Q: A lone tryptophan near the target's C-terminus marks this site. The target is the bacterial UPF0235 protein COU90_02235, and the binder is a nanobody, numbered sequentially rather than by an antibody scheme.

The target sequence: MKVTVRVKPNAKHPGVVEHDDKSLDVSVHASPHEGEANKELIELLADYFEVSKSSIEIVGGHASRRKVVEISLWQKR

The starting nanobody: QVQLVESGGGLVQPGGSLRLSCAASGFTFSRAYMTWVRQAPGKGPEWIAVIHGNLIAYRTDSTKGRFTISRDNAKNTLYLQMTSLKPEDTALYYCAKLRVRNDRLEIEYRGPGTQVTVSS

A model of the two together, with the target as the first chain:
């Protein structure tokens, strides 16, 4: 599935919050320094969706606070 | 202890509508993956839709545009709004709590189901 994510860097309390428009706000400790916020974003989303980090991919907006993220999840029993 | 209890099934004419409810307890409902599954006699189970929070992760093509999964976290209740019902929609409908294992969704707990019968 694909979700829109708004990244809030330099947060005191990292976490994931779902908005009514089905986008996610993700607060990260990391500064907006190159790559660090994206690395923490992937870790927080992997925990939130209960998947491995390899199942989380930033597919748009790599340099933007507004990103499109793909979560790969196989639907089998 | 996890409990899931479905309601809202019954006998309905073709073209009719029903809303199914699934009352949930014993787990953190708002963060769970949830699904509706239907089981018709002689057929395998069909996952209708999967939801996580208010994010719809999956919808089956056979009911897309006619059936809508939703949830009300304040009431710990999952819904299936069914419209334009057809005789082939006749089945036992049950809700299920899913878990993720090896990046795959698996049924962890299910309810006993509610029967939907679409007939003239």
């Amino acid at each position: 599935m694909k979700v829109t994510v708004r990244v809030k860097p330099n947060a005191k309390h990292p976490g994931v919050v779902e908005h009514d428009d089905k986008s996610l706000d993700v607060s990260v400790h990391a500064s907006p320094h190159e790559g660090e916020a994206n690395k923490e974003l992937i870790e927080l989303l992997a925990d939130y969706f209960e998947v491995s980090k390899s199942s989380i991919e930033i597919v748009g907006g790599h340099a933007s606070r507004r990103k499109v993220v793909e979560i790969s999840l196989w639907q089998k029993r | 202890q996890v409990q899931l209890v479905e309601s809202g099934g019954g006998l309905v004419q073709p073209g009719g509508s029903l809303r199914l409810s699934c009352a949930a307890s014993g787990f953190t409902f708002s963060r769970a993956y949830m699904t509706w599954v239907r089981q018709a006699p002689g057929k395998g189970p069909e996952w209708i839709a999967v939801i996580h929070g208010n994010l719809i992760a999956y919808r089956t093509d056979s009911t897309k545009g006619r059936f809508t999964i939703s949830r009300d976290n304040a009431k710990n209740t999952l819904y299936l709004q069914m419209t334009s019902l057809k005789p082939e929609d006749t089945a036992l409908y049950y809700c299920a709590k899913l878990r993720v294992r090896n990046d795959r969704l698996e049924i962890e707990y299910r309810g006993p189901g509610t029967q939907v019968t679409v007939s003239s």

How do they meet?

A: The structures and binding outcomes here all come from computational prediction, not measurement. The binder's CDR3 loop pairs its backbone with that tryptophan, target Trp74. CDR1 and CDR2 gather around target Phe49, with CDR2 also reaching target Met1, Val3 and Glu18.

Q: The first trial is R104I. Binder Arg104 rests against target Trp74. Is the variant a stronger binder than the starting design?

A: Yes, it is predicted to be stronger, and it becomes the running best. Ile104 touches target Lys76 as well as Trp74. A compact hydrophobic side chain probably suits the indole ring and the lysine's carbon chain, and it removes a positive charge beside that lysine.

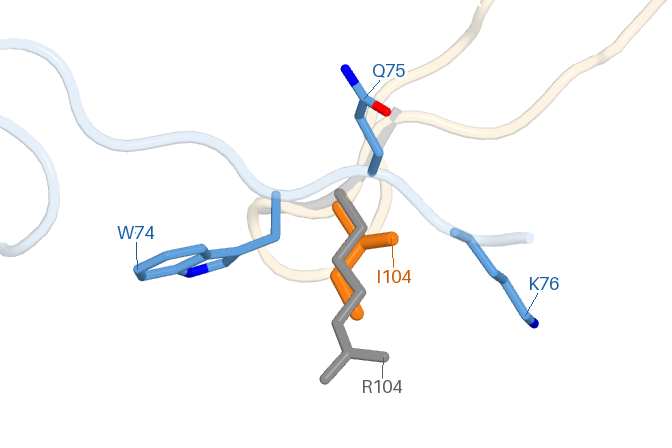
R104I beside target Trp74 and Lys76, with the old side chain gray, the new one orange and target residues blue. The close-ups each come from a single predicted structure, whose polar contacts are dashed; the description keeps to bonds found in a majority of the models.

Q: Next come Y33V and G53K. Binder Tyr33 hydrogen-bonds to the backbone of target Phe49 and leans on Phe49 and Leu73, while binder Gly53 grazes target Glu18. Is the pair beneficial, detrimental or neutral?

A: Strongly detrimental, by prediction. No reliable binding pose emerges, so contacts cannot explain the loss, and neither mutation can be singled out.

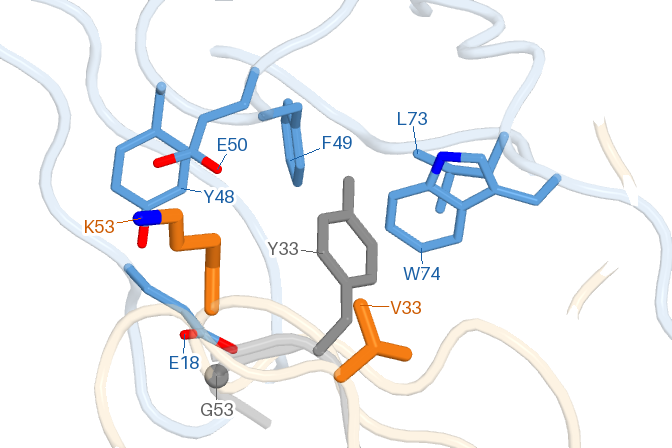
Y33V and G53K, with target Glu18, Phe49 and Leu73.

Q: Binder His52 lies against target Tyr48 and Phe49. Binder Asp103 hydrogen-bonds to target Ser52 and Ser55 and pairs backbones with Trp74. Is binding impaired by H52F with D103F?

A: Yes, predicted binding is severely impaired. Phe52 keeps the histidine's partners. Phe103 holds on to target Trp74 but loses both serines, and binder Tyr58 and Val100 let go of target Gln75 and Leu73, respectively. Position 103 looks the likelier cause, though the pair cannot prove it.

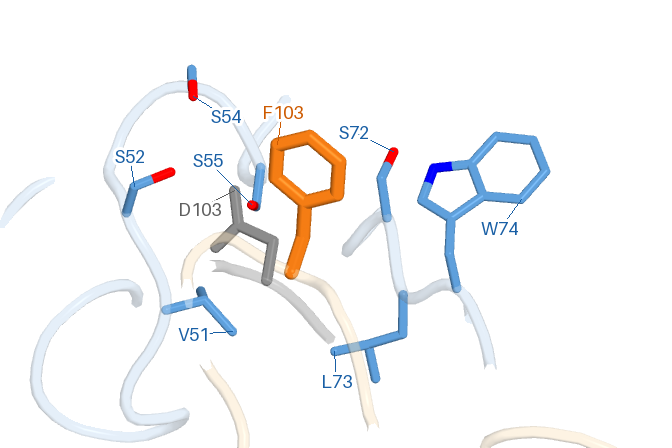
D103F, with target Ser52, Ser55 and Trp74.

Q: Binder Leu55 nestles among target Val3, Lys22, Leu24 and Phe49. Where does L55Y land relative to the running best?

A: Below it, as modelled. Tyr55 adds hydrogen bonds to the target backbone at Lys22 and Leu24 and touches Glu18, but loses Phe49. Leucine probably fits this largely hydrophobic patch better than a long, flat ring does.

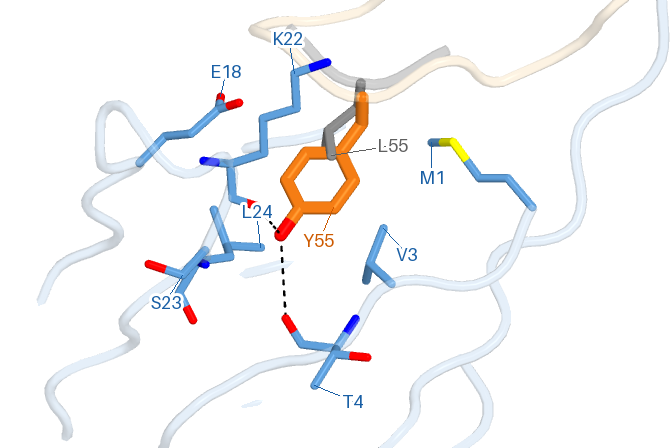
L55Y, with target Val3, Glu18, Lys22 and Leu24.

Q: D103I alone replaces the binder aspartate that bonds to target Ser52 and Ser55. Does this variant bind more strongly than the running best?

A: No, it is predicted to be much weaker. Ile103 keeps the backbone bond to target Trp74, but the serine bonds vanish, and binder Val100 loses target Leu73. A bulky hydrophobic group seems ill suited to this polar spot.

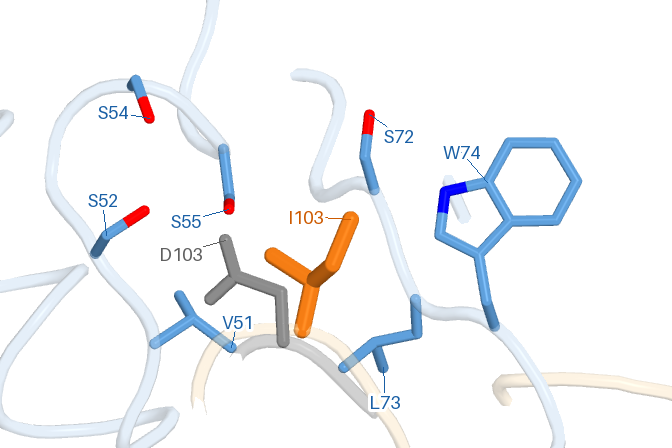
D103I, with target Ser52, Ser55 and Trp74.

Q: Binder Ala57 touches target Met1, and binder Ile104 touches target Trp74 and Lys76. Which label fits A57P with I104E: beneficial, detrimental or neutral?

A: Detrimental, in the prediction. Both positions keep their partners, and binder Leu55 gains target Met1, so the contacts do not explain it. Proline may strain CDR2, or glutamate may cover the tryptophan less well.

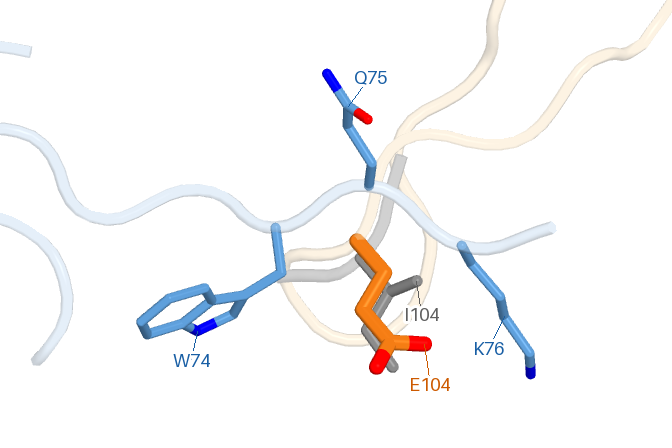
I104E, with target Trp74, Gln75 and Lys76.

Q: Binder Leu105 sits on target Leu73 and pairs backbones with Trp74 and Lys76, while binder Gly53 skims target Glu18. Do G53D and L105I together impair binding?

A: Yes, the computed loss is large, and the nanobody has no dependable placement. Aspartate might repel target Glu18, or isoleucine's branching might spoil the fit on Leu73, but both ideas are conjecture.

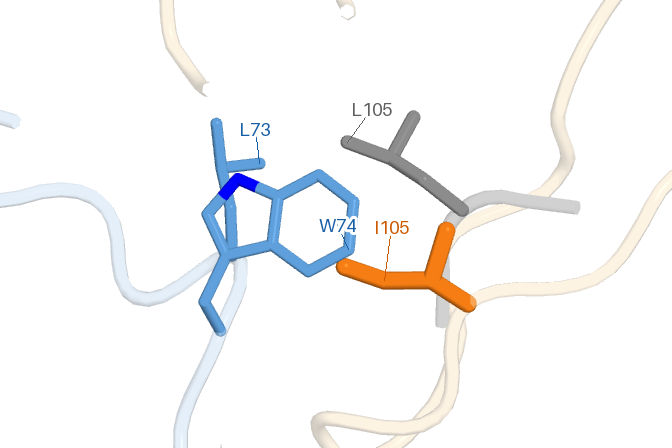
L105I, with target Leu73 and Trp74.

Q: Y33F removes the binder hydroxyl near target Phe49's backbone, and L55F replaces the leucine among target Val3, Lys22, Leu24 and Phe49. Where does the pair land against the running best?

A: Far below it, by prediction. Phe33 lacks the hydrogen bond, and Phe55 trades target Leu24 and Phe49 for Met1 and Glu18. Binder Arg31 gains a bond to target Asp47's backbone, while binder Asp103 loses target Ser55. Both mutations may loosen the hold around target Phe49.

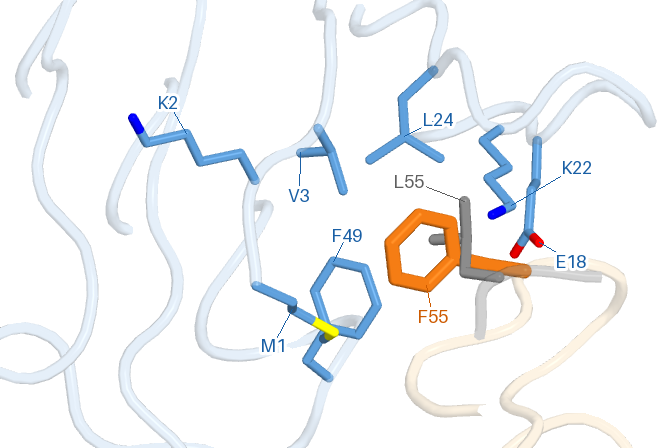
L55F, with target Met1, Val3, Leu24 and Phe49.

Q: L55F, in that same patch, now comes with V100W. Binder Val100 touches target Glu50 and Leu73. Is this a stronger binder than the running best?

A: No, it is expected to be far weaker, with no trustworthy pose to inspect. Two enlarged side chains may crowd the interface, but their separate effects are unknown.

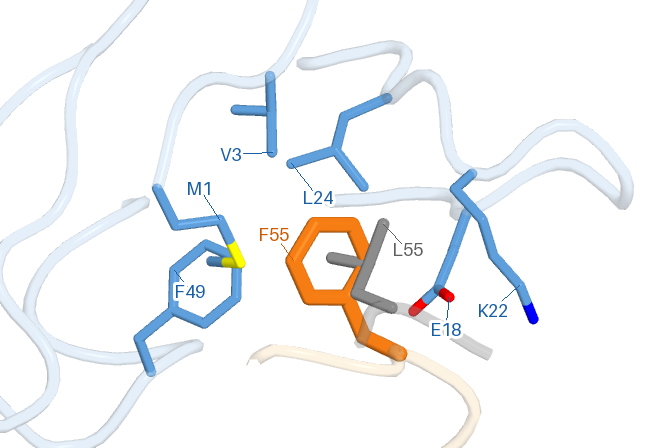
L55F, with target Val3, Lys22, Leu24 and Phe49.

Q: Now take H52F with N54G. Binder His52 contacts target Tyr48 and Phe49, and binder Asn54 bonds through its backbone to target Glu18. Beneficial, detrimental or neutral?

A: Beneficial, as computed, so both join R104I in the running best. Phe52 and Gly54 keep the same contacts, which leaves the gain unexplained. Phenylalanine may suit the aromatic neighbours, and glycine may ease the loop's turn. The result also points toward D103F as the trouble in the earlier pairing with H52F.

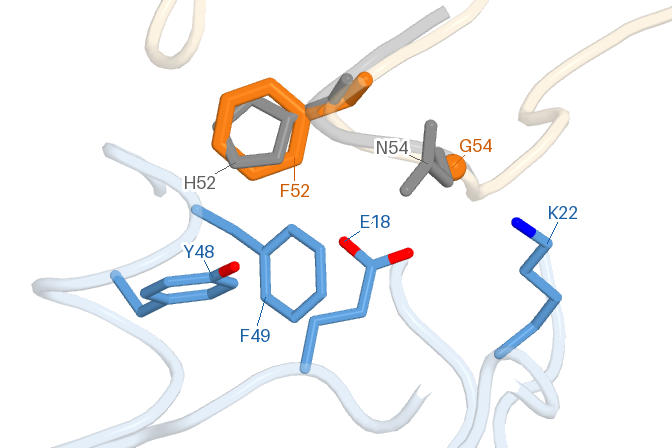
H52F and N54G, with target Glu18, Tyr48 and Phe49.

Q: Binder Ile56 only brushes target Met1. Is binding impaired by I56W?

A: Yes, modelled binding is impaired. Trp56 makes just as little contact with target Met1, and binder Tyr58 loses target Gln75. The large ring may unsettle its neighbours while adding nothing to the interface.

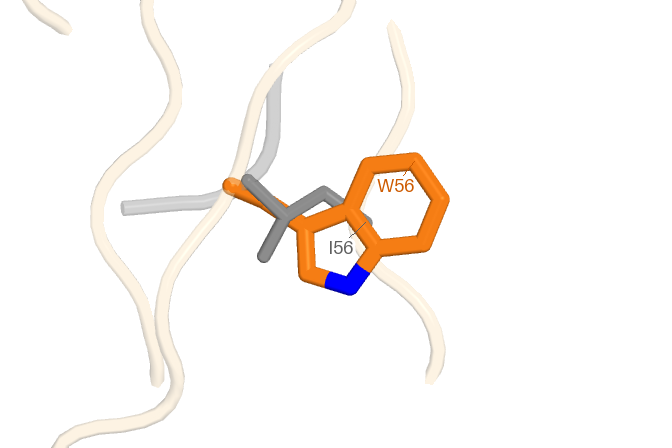
I56W, with no target residue near enough to be drawn.

Q: G53P changes the binder glycine at the edge of target Glu18, and L105W changes the leucine on target Leu73. Where does this variant fall relative to the running best?

A: Far below it in the prediction, with no credible pose. Proline could distort CDR2, or tryptophan could disrupt CDR3's backbone pairing. These positions again change together, so neither can take the blame alone.

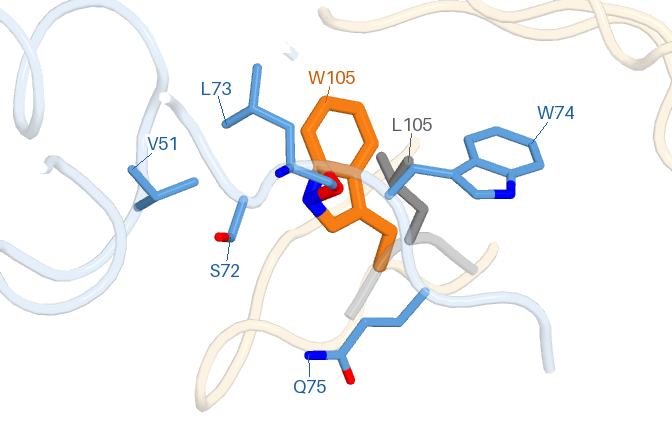
L105W, with target Val51, Leu73 and Trp74.

Q: Binder Gly54 offers target Glu18 a backbone hydrogen bond. Is G54Y a stronger binder than the running best?

A: No, it is predicted to be weaker. Tyr54 keeps the bond and also lies against target Glu18, but binder Ile104 loses target Trp74. The turn may prefer glycine's flexibility to extra contact.

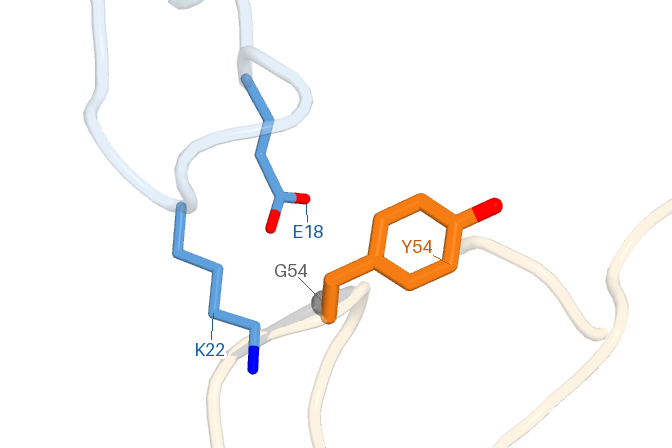
G54Y, with target Glu18 and Lys22.

Q: G54N restores the binder's asparagine beside target Glu18, and I107L changes a CDR3 residue with no consistent target contact. Would you call the pair beneficial, detrimental or neutral?

A: Detrimental, as modelled. Asn54 keeps the backbone bond and adds a hydrogen bond to target Asp20, while Leu107 still has no regular partner. The contacts do not account for the drop. It fits a preference for glycine at 54, although I107L may contribute.

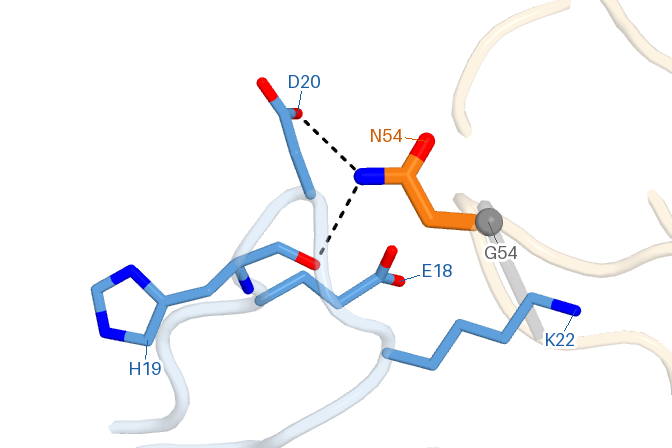
G54N, with target Glu18 and Asp20.

Q: Binder Tyr33 touches target Phe49 and Leu73 and bonds to Phe49's backbone. Does Y33F on its own impair binding?

A: Yes, predicted binding suffers. Phe33 keeps target Leu73 and picks up Met1, but loses both the bond and the packing with Phe49. Since only the hydroxyl is removed, that group probably anchors the ring in place.

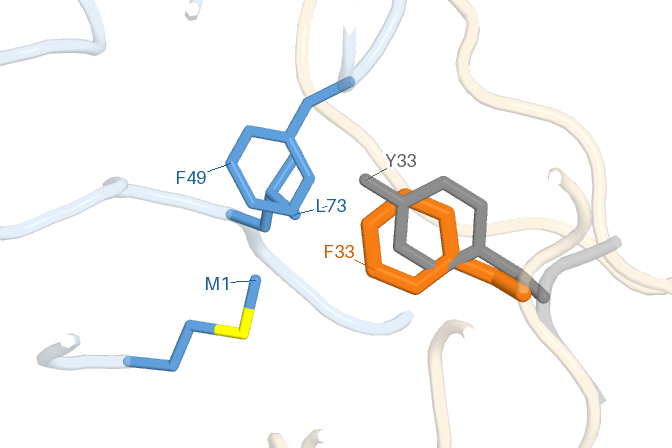
Y33F, with target Met1, Phe49 and Leu73.

Q: Binder Gly54 bonds to target Glu18, and binder Asp103 to target Ser52, Ser55 and Trp74. Where does G54Y with D103Q land relative to the running best?

A: Below it, by computation. Gln103 bonds to all three partners, though no longer to target Ser52's backbone. Tyr54 touches target Glu18 and Asp20, and binder Ile104 again loses target Trp74. G54Y is unfavorable alone, so glutamine's own effect is unclear.

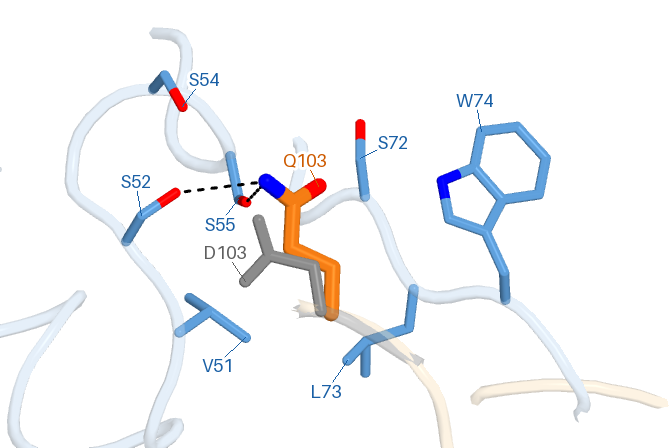
D103Q, with target Ser52, Ser55 and Trp74.

Q: N102G changes a binder residue with no lasting target contact, and D103S shortens the neighbour that bonds to target Ser52 and Ser55. Is this variant stronger than the running best?

A: Yes, it is predicted to be stronger, and it becomes the running best. Ser103 keeps only the backbone bond to target Trp74, while Gly102 now pairs backbones with target Ser52. Binder Arg31 gains a salt bridge to target Glu50, binder Leu55 gains target Glu18, and binder Val100 loses target Leu73. The smaller residues may let the loop resettle, with a backbone bond standing in for aspartate's bonds, but neither mutation earns the credit alone.

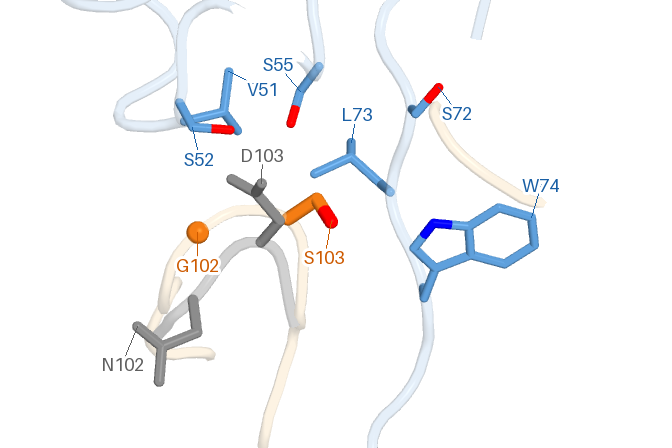
D103S and N102G, with target Ser52, Ser55 and Trp74.

Q: Which design is best overall?

A: The one carrying H52F, N54G, N102G, D103S and R104I. It is predicted to bind far better than the start, and its interface is modelled with confidence.

Its sequence: QVQLVESGGGLVQPGGSLRLSCAASGFTFSRAYMTWVRQAPGKGPEWIAVIFGGLIAYRTDSTKGRFTISRDNAKNTLYLQMTSLKPEDTALYYCAKLRVRGSILEIEYRGPGTQVTVSS

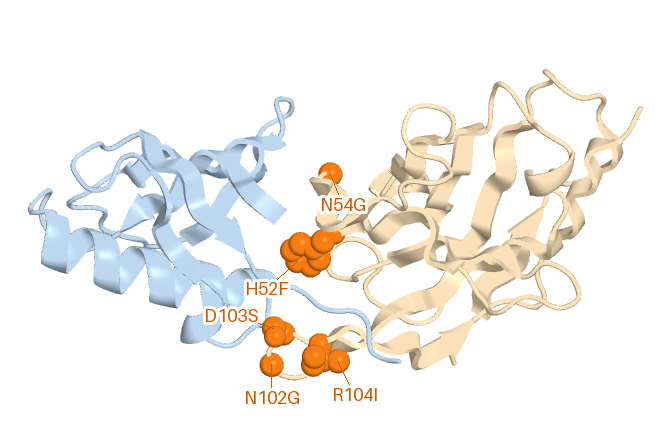
The final complex, with the target pale blue, the binder pale orange and side chains that differ from the start as orange spheres.

Q: What does this target want from a binder?

A: The predictions favor a CDR3 that pairs its backbone with target Ser52, Trp74 and Lys76. The preferred loop has glycine at 102 together with a small, polar serine at 103, then hydrophobic Ile104 against target Trp74 and Lys76, and Leu105 on target Leu73.

Around target Phe49, they favor binder Tyr33 with its hydroxyl, an aliphatic Leu55, and aromatic Phe52 paired with a flexible Gly54. Binder Arg31 and Glu106 add salt bridges to target Glu50 and Lys76, though no trial tests either one.

They disfavor bulky hydrophobic residues at binder position 103, large rings at 54, 55 and 56, and removal of the hydroxyl at 33. Binder Gly53 and Leu105 look safest left alone, although they only ever change together. Extra contacts are no guarantee of better predicted binding here: this target seems to prefer compact side chains that let the backbones meet.